# Refining a minibinder against an NAD(P)H-dependent oxidoreductase

The target is an NAD(P)H-dependent oxidoreductase from Burkholderiales, and the sequence used may represent one domain of the protein. The site considered here combines loops, helices and a short piece of strand, with a mixture of aromatic, aliphatic and polar side chains.

Target sequence: MKKILFFPASLRRGSHQRRLVGHLCGLLGAGFEYDIVEAGEIDLPIYNQDLEGNASIVDALVPLGARFAAADGLVVCSPEYKAHVSPYLKNTVDWLSRIPRLAPSEPYPFSMKPLLLASASTGWTGGVLGLQDARKIFSYLGCLVHPGQICVSSADHWAQGDSYRFSEEFAAHVRNMMESFLSLVGVSHD

Starting binder, a 66-residue minibinder: MDEMIDLIVEAQQRSPKLGGVAPADARRIIRAKFDEFIERDGPDVDLDEVLDAAEDALEEHRRRNQ

Backbone model:
Amino acid sequence: MKKILFFPASLRRGSHQRRLVGHLCGLLGAGFEYDIVEAGEIDLPIYNQDLEGNASIVDALVPLGARFAAADGLVVCSPEYKAHVSPYLKNTVDWLSRIPRLAPSEPYPFSMKPLLLASASTGWTGGVLGLQDARKIFSYLGCLVHPGQICVSSADHWAQGDSYRFSEEFAAHVRNMMESFLSLVGVSHD
Amino acid sequence: MDEMIDLIVEAQQRSPKLGGVAPADARRIIRAKFDEFIERDGPDVDLDEVLDAAEDALEEHRRRNQ
Repeated sequence: MKKILFFPASLRRGSHQRRLVGHLCGLLGAGFEYDIVEAGEIDLPIYNQDLEGNASIVDALVPLGARFAAADGLVVCSPEYKAHVSPYLKNTVDWLSRIPRLAPSEPYPFSMKPLLLASASTGWTGGVLGLQDARKIFSYLGCLVHPGQICVSSADHWAQGDSYRFSEEFAAHVRNMMESFLSLVGVSHD
Repeated sequence: MDEMIDLIVEAQQRSPKLGGVAPADARRIIRAKFDEFIERDGPDVDLDEVLDAAEDALEEHRRRNQ
């Protein structure tokens, strides 16, 4: 059983990133289970090297890092803030990248980790520009970043409950992208 | 720049409002707006302004060619 970790990288409860996670989770087939890092589960201060000595921060960081490390693949749904990643995403990965120094007995979460980037936006570009910076970050951290991405433009238009109802053509595109990613993770999606 | 414009066109093609513009036309229109703002303001353009102007131009093109 392979595990996919979904990270809706928005602090807003009910965000379009969380809705996109809901949609993509529904596309997982037999052989996959999932973990979702929900808004509010991460309570890490803005990264500051002076804070690395704080045991309560390291204690919070370790189990979060273990969840990322235990996943066989990551799906990061990243909102676009001024053509870039959100502060929440950046801060989370800044802390996670310190695990090898702060908790060296813990597994590093990103080495050769399959990762799919996605974004949902009410704007017409679907978050595509911010995903390029997310791609740079995760590639630097050592992830095996899938060359495609999922960009949902005009997300309010498609929203239905905790998911989306896309046009037939775009729904097929999203399914095909997920299937391609799950192949990278190394299991059949039948 | 060309890679960035390709990504923007890919997103445009999926847009319910703007997807009715052919890819070659959309690419030309979007590039023209980048070139216009670079000529006016230099290479460090405000992306929000360029993308707003490109959206307007794409909508005008779609309406004119319906």

All structures and effects on binding described here were computed, and none was tested experimentally. Each design added one mutation to the current lead, initially the starting binder, and was compared with that lead.

## Design 1: Ala11Tyr

The binder carrying Ala11Tyr was predicted to bind the target less well than the current lead. The mutation put a large aromatic ring in place of a methyl group in the binder's first helix. Neither version settled into a reliable position on the target, so no particular contact could be blamed.

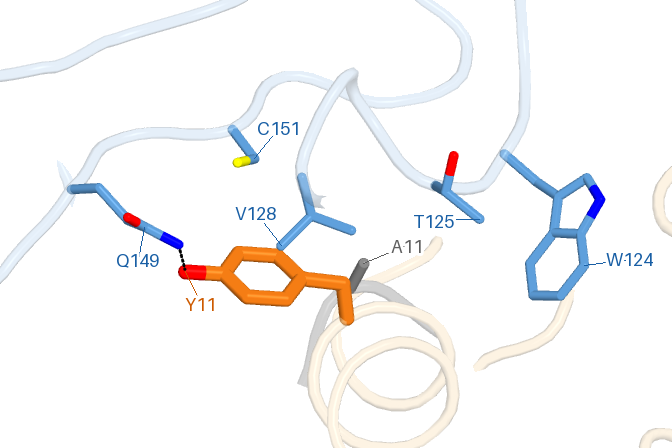
Ala11Tyr near target Trp124, Thr125, Val128, Gln149 and Cys151, with the old side chain in gray, the new one in orange and target residues in blue. Dashes in these pictures mark polar contacts in a single prediction; only those that persist from model to model count as bonds in the text.

## Design 2: Leu58Ser

In models of the complex, the Leu58Ser variant bound less favorably than the current lead. Serine is small, polar and a poorer helix former than leucine, so it may have weakened the binder's third helix or its packing. The binding mode remained too uncertain to tell.

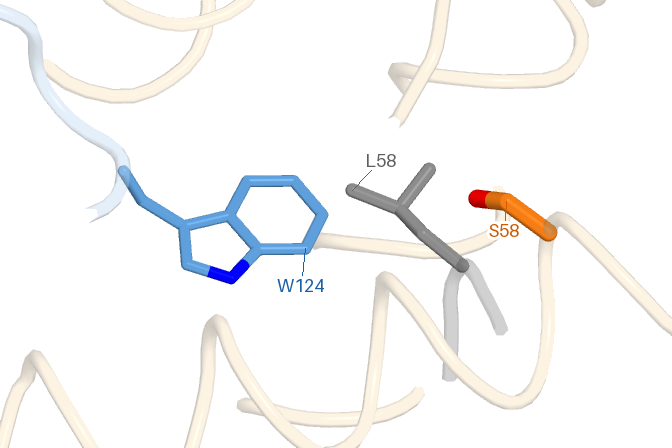
Leu58Ser shown with target Trp124.

## Design 3: Leu18Val

With Leu18Val, predicted affinity showed no real departure from the current lead. This binder loop position stayed hydrophobic but became shorter. The placement on the target was still unresolved, and leucine was kept.

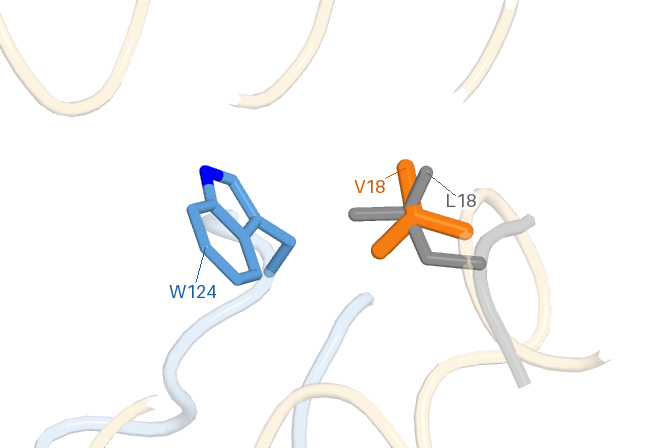
Leu18Val shown with target Trp124.

## Design 4: Pro16Asn

The Pro16Asn binder was expected to underperform the current lead. Proline restricts the backbone, and replacing it may have loosened the loop after the binder's first helix. Again, there were no dependable contacts to explain the result.

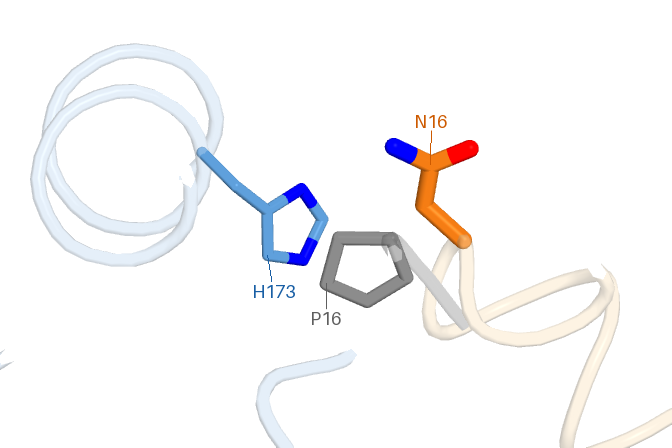
Pro16Asn near target His173, with the old binder laid onto the new pose.

## Design 5: Arg14Trp

When modeled with the target, the Arg14Trp variant bound more favorably than the current lead. With arginine at this position in the first helix, the binder had lacked a well-defined binding mode. It now had one, with tryptophan resting against target Glu169, Phe170 and His173.

A broad, rigid indole can cover aromatic neighbors and the hydrocarbon part of a glutamate, which probably gave the binder an anchor. This design became the current lead.

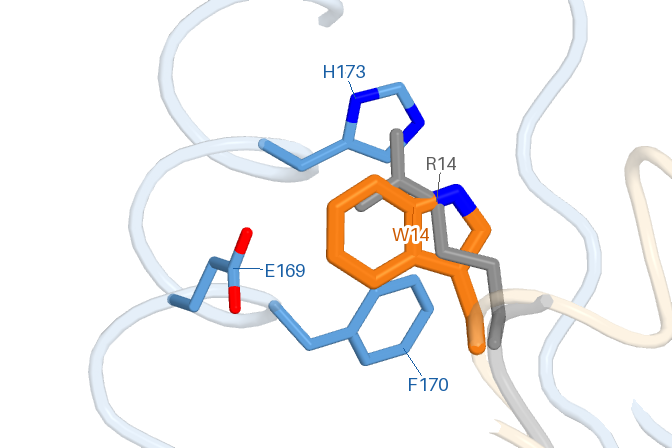
Arg14Trp shown with target Glu169, Phe170 and His173.

## Design 6: Leu18Met

Leu18Met brought a decline in predicted affinity from the current lead. Both side chains touched target Trp124 from the binder's loop, but two hydrogen bonds disappeared elsewhere: binder Glu10 to target Gln149, and a backbone bond between binder Leu51 and target Trp124. The longer, more flexible methionine may have altered how the binder sat around that ring.

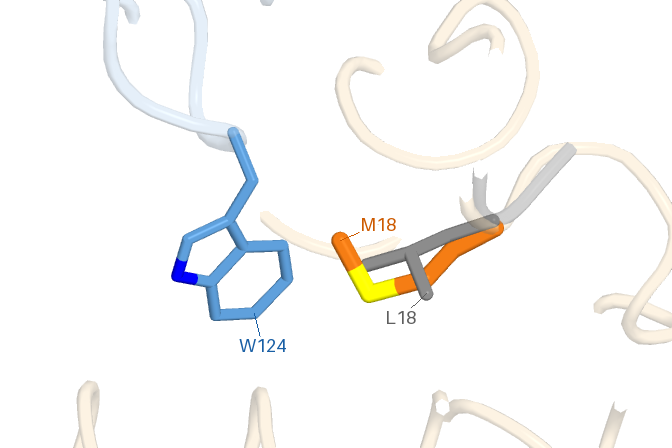
Leu18Met shown with target Trp124.

## Design 7: Ala11Val

The binder carrying Ala11Val was predicted to outperform the current lead by a wide margin. Alanine in the first helix had contacted target Thr125 and Val128. Valine kept both and also reached target Cys151, while binder Ile8 gained a contact with target Thr125.

The two extra methyl groups appeared to fill a small, largely nonpolar space. The gain came even though the hydrogen bond from binder Glu10 to target Gln149 was lost. Val11 joined Trp14 in the current lead.

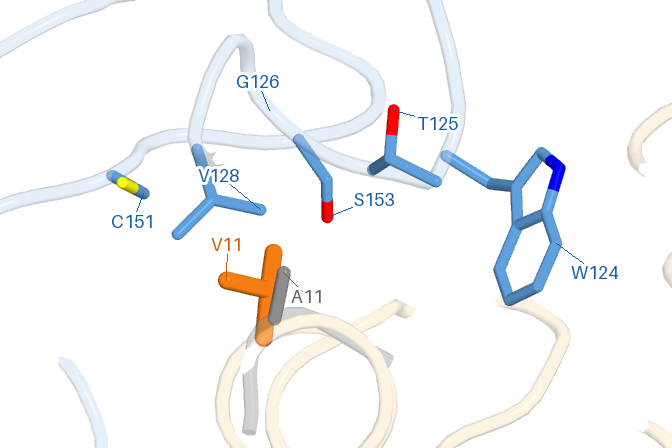
Ala11Val among target Trp124, Thr125, Gly126, Val128, Cys151 and Ser153.

## Design 8: Ile30Tyr

In the modeled complex, the Ile30Tyr variant bound far less favorably than the current lead. Isoleucine in the binder's second helix had leaned against target Trp124, whereas tyrosine made no consistent contact with the target.

Binder Ile8 also lost target Thr125, binder Gln12 lost target Trp124, and the backbone hydrogen bond at binder Leu51 vanished. Such scattered losses suggested that the bulky ring disturbed the surrounding packing. Isoleucine stayed.

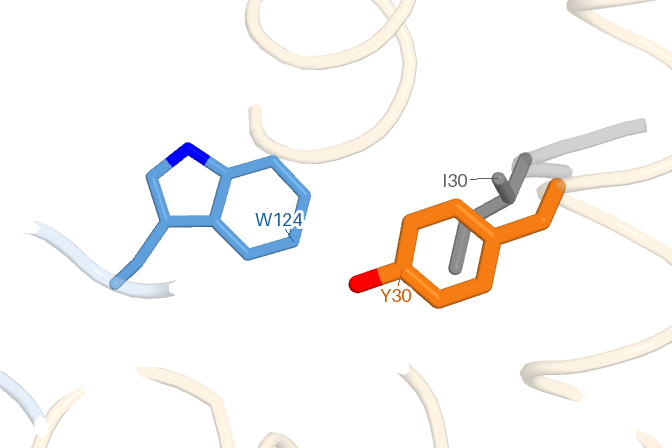
Ile30Tyr shown with target Trp124.

## Design 9: Leu7Met

Predicted affinity for Leu7Met was about level with the current lead. Leucine in the first helix touched target Val128 and Gln132, and methionine retained only Gln132. The position seemed to tolerate another hydrophobic side chain of similar size, but without an advantage the mutation was not kept.

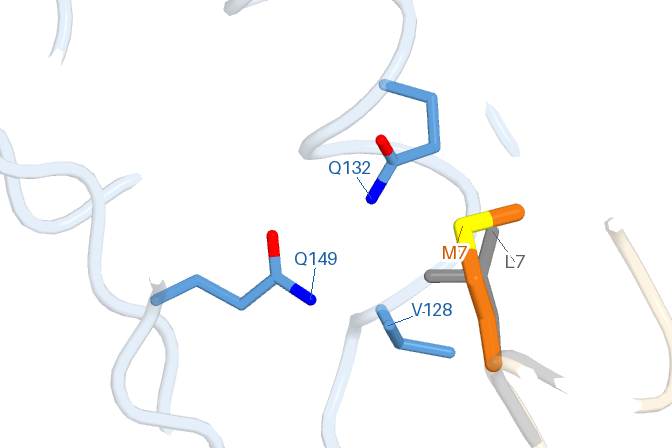
Leu7Met shown with target Val128, Gln132 and Gln149.

## Design 10: Val11Trp

The Val11Trp binder was expected to fall far short of the current lead. Tryptophan kept valine's contacts with target Val128 and Cys151, lost Thr125, and spread onto target Gln149, Ile150, Phe170 and His173.

Touching more residues did not mean fitting better. The indole was probably too large for the space valine filled, and it reached into the patch already used by binder Trp14.

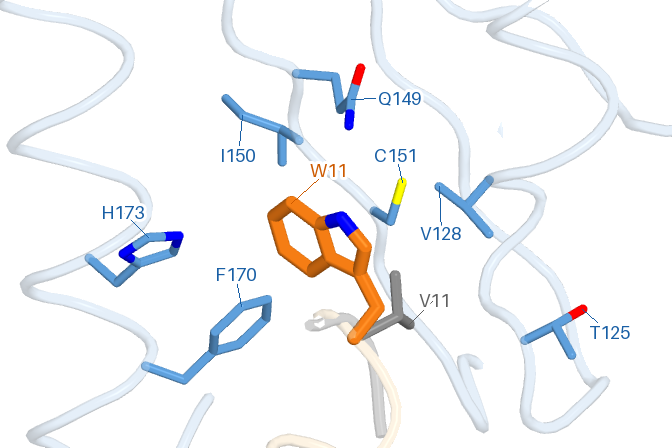
Val11Trp among target Thr125, Val128, Gln149, Ile150, Cys151, Phe170 and His173.

## Design 11: Ser15Asn

In models of the complex, the Ser15Asn variant bound more favorably than the current lead. Serine, in the loop just after the binder's first helix, had only grazed target Ser153 and Ser154. Asparagine formed hydrogen bonds with both.

Its amide reaches farther than a serine hydroxyl and offers a donor and an acceptor, which likely suited this polar loop of the target. Asn15 was carried forward with Val11 and Trp14.

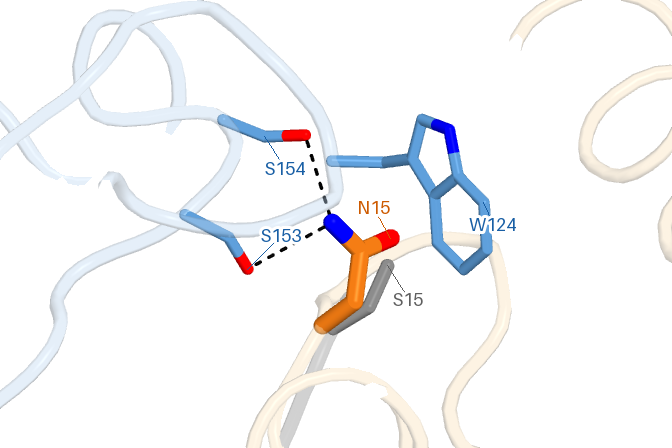
Ser15Asn shown with target Trp124, Ser153 and Ser154.

## Design 12: Ile30Trp

Ile30Trp produced a steep decline in predicted affinity from the current lead. Like isoleucine, tryptophan contacted target Trp124, so the contacts alone did not explain the drop. Together with the tyrosine result, it suggested that this spot in the binder's second helix had too little room for an aromatic ring.

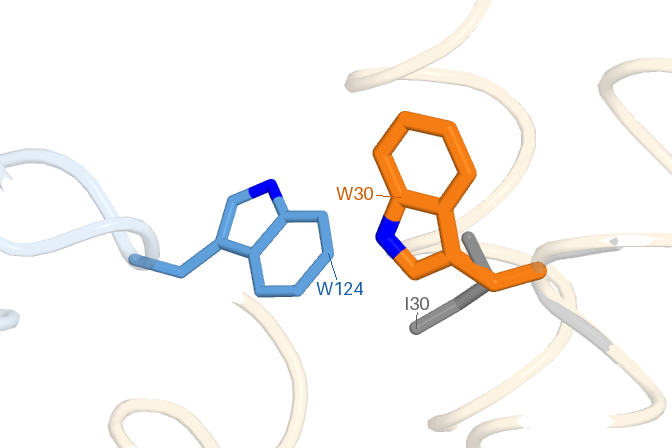
Ile30Trp shown with target Trp124.

## Design 13: Glu10Asp

The binder carrying Glu10Asp was predicted to roughly match the current lead. Glutamate in the first helix by now only brushed target Gln149, and the shorter aspartate had no lasting target contact. Giving up so marginal an interaction apparently cost little. Glutamate was retained.

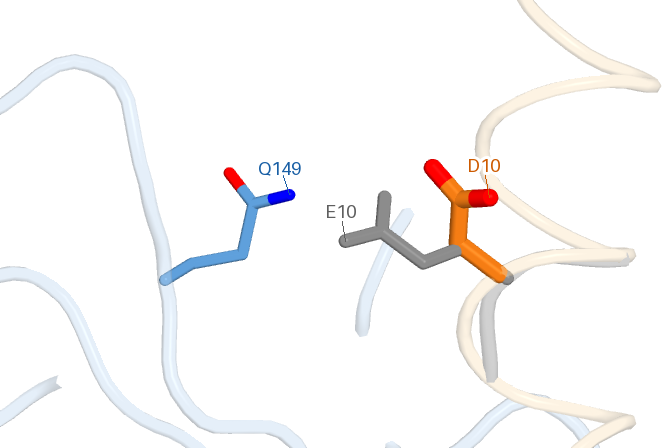
Glu10Asp shown with target Gln149.

## Design 14: Val11Gly

When modeled with the target, the Val11Gly variant bound much less favorably than the current lead. Glycine kept none of valine's contacts with target Thr125, Val128 and Cys151. Binder Leu7 also lost target Val128, and binder Ala54 lost target Trp124. Removing the side chain probably left a cavity, and glycine may also have destabilized the first helix.

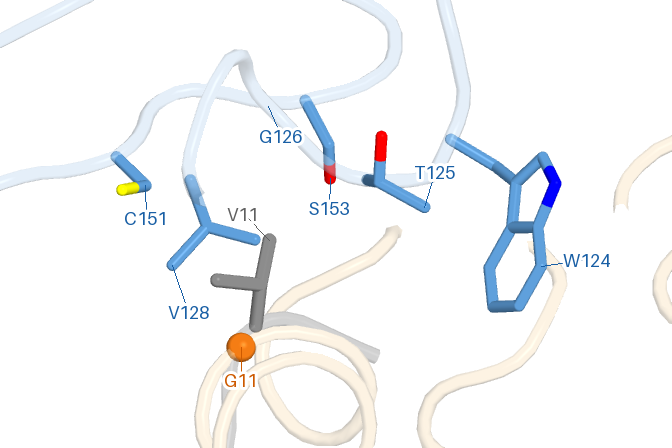
Val11Gly among target Trp124, Thr125, Gly126, Val128, Cys151 and Ser153.

## Design 15: Val11Ala

Predicted affinity for Val11Ala lay far below that of the current lead. Alanine still touched target Thr125 and Val128 but could not reach Cys151, mirroring the earlier gain from valine. Because alanine favors helices, the loss pointed to an underfilled space at the interface rather than a weaker helix.

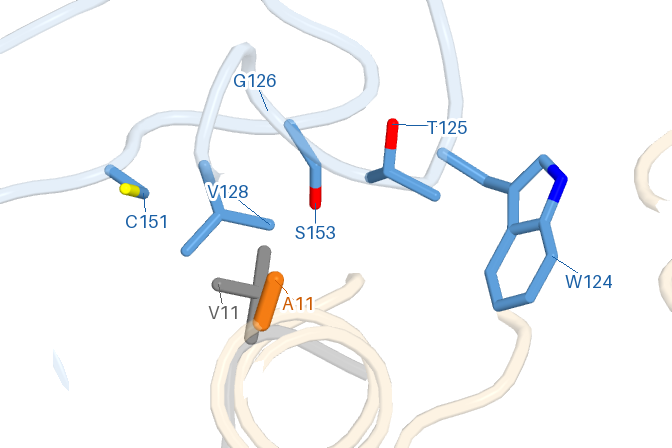
Val11Ala among target Trp124, Thr125, Gly126, Val128, Cys151 and Ser153.

## Design 16: Leu18Phe

The Leu18Phe binder was expected to bind less well than the current lead. Phenylalanine and leucine both lay against target Trp124, leaving no change in contacts to account for the difference. As with methionine, a side chain longer than leucine may have fitted this binder loop poorly.

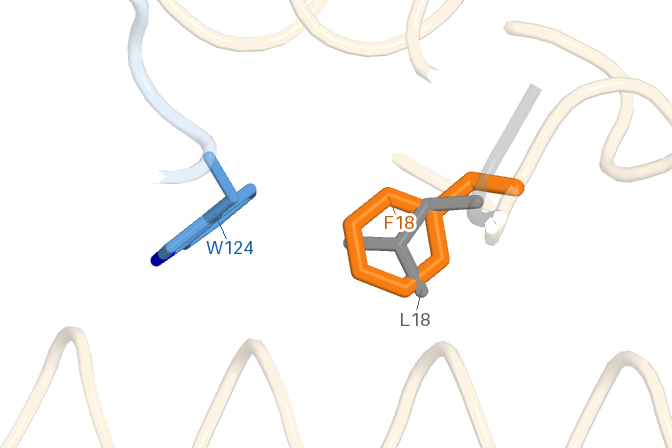
Leu18Phe shown with target Trp124.

## Design 17: Leu51Gln

In the modeled complex, the Leu51Gln variant bound far less favorably than the current lead. Leucine in the binder's third helix had packed against target Trp124 and shared a backbone hydrogen bond with it. Glutamine kept the packing but not the bond.

Binder Gln12 gained a hydrogen bond to the backbone of target Trp124. However, binder Leu18 and Leu58 lost contact with that residue, and binder Asn15 lost its bond to target Ser153. A polar amide in this hydrophobic cluster probably shifted the whole arrangement.

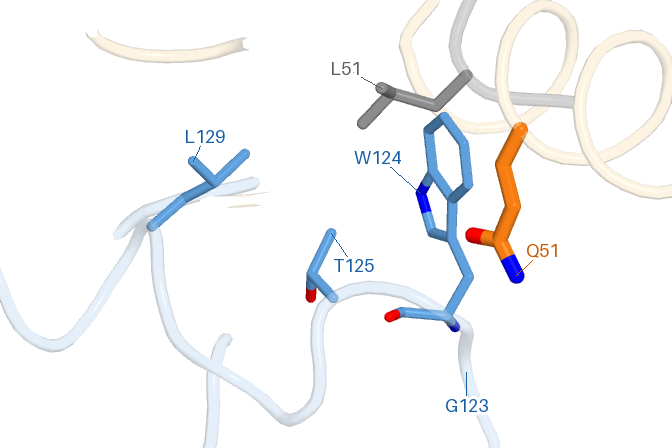
Leu51Gln shown with target Gly123, Trp124, Thr125 and Leu129.

## The best design

The best binder was design 11, carrying Ala11Val + Arg14Trp + Ser15Asn. It was predicted to bind far better than the starting sequence, and its interface was modeled with confidence.

Final sequence: MDEMIDLIVEVQQWNPKLGGVAPADARRIIRAKFDEFIERDGPDVDLDEVLDAAEDALEEHRRRNQ

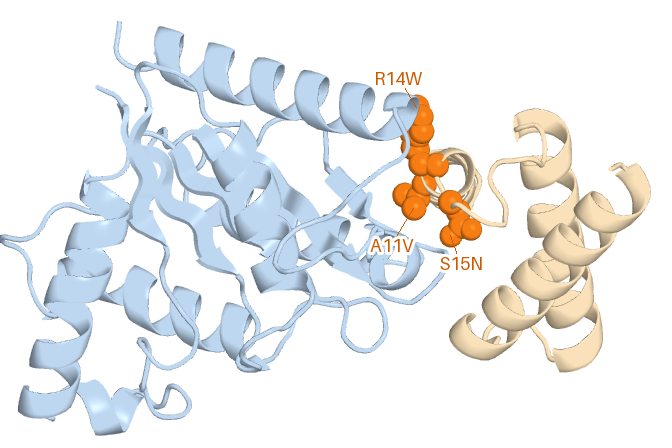
The whole final complex, with the target in pale blue, the binder in pale orange and the side chains that differ from the start as orange spheres.

## What this target wants from a binder

The predictions favor a binder that surrounds target Trp124 with mostly aliphatic side chains. Binder Ile8, Gln12, Leu18, Ile30, Leu51, Ala54, Glu55 and Leu58 all contacted it, and Leu51 added a backbone hydrogen bond. The preferred choices were leucine at 18 and 51 and isoleucine at 30.

Along the binder's first helix and the following loop, the models favor three features: a compact, branched hydrophobe at 11 against target Thr125, Val128 and Cys151; a large aromatic at 14 against target Glu169, Phe170 and His173; and an amide at 15 that hydrogen bonds to target Ser153 and Ser154.

Binder Pro16 rested on target Ser154, His157 and Trp158, although its only replacement was tried before the binding mode was defined. Binder Met4 touched target Leu129, and binder Asp48 formed a salt bridge with target Lys82, but neither was varied. Binder positions 7 and 10 tolerated conservative mutations.

The predictions argue against aromatic rings at binder positions 11, 18 and 30, methionine at 18, anything smaller than valine at 11, and a polar side chain such as glutamine at 51. Overall, they favor matching each side chain to the space and polarity available over simply adding contacts.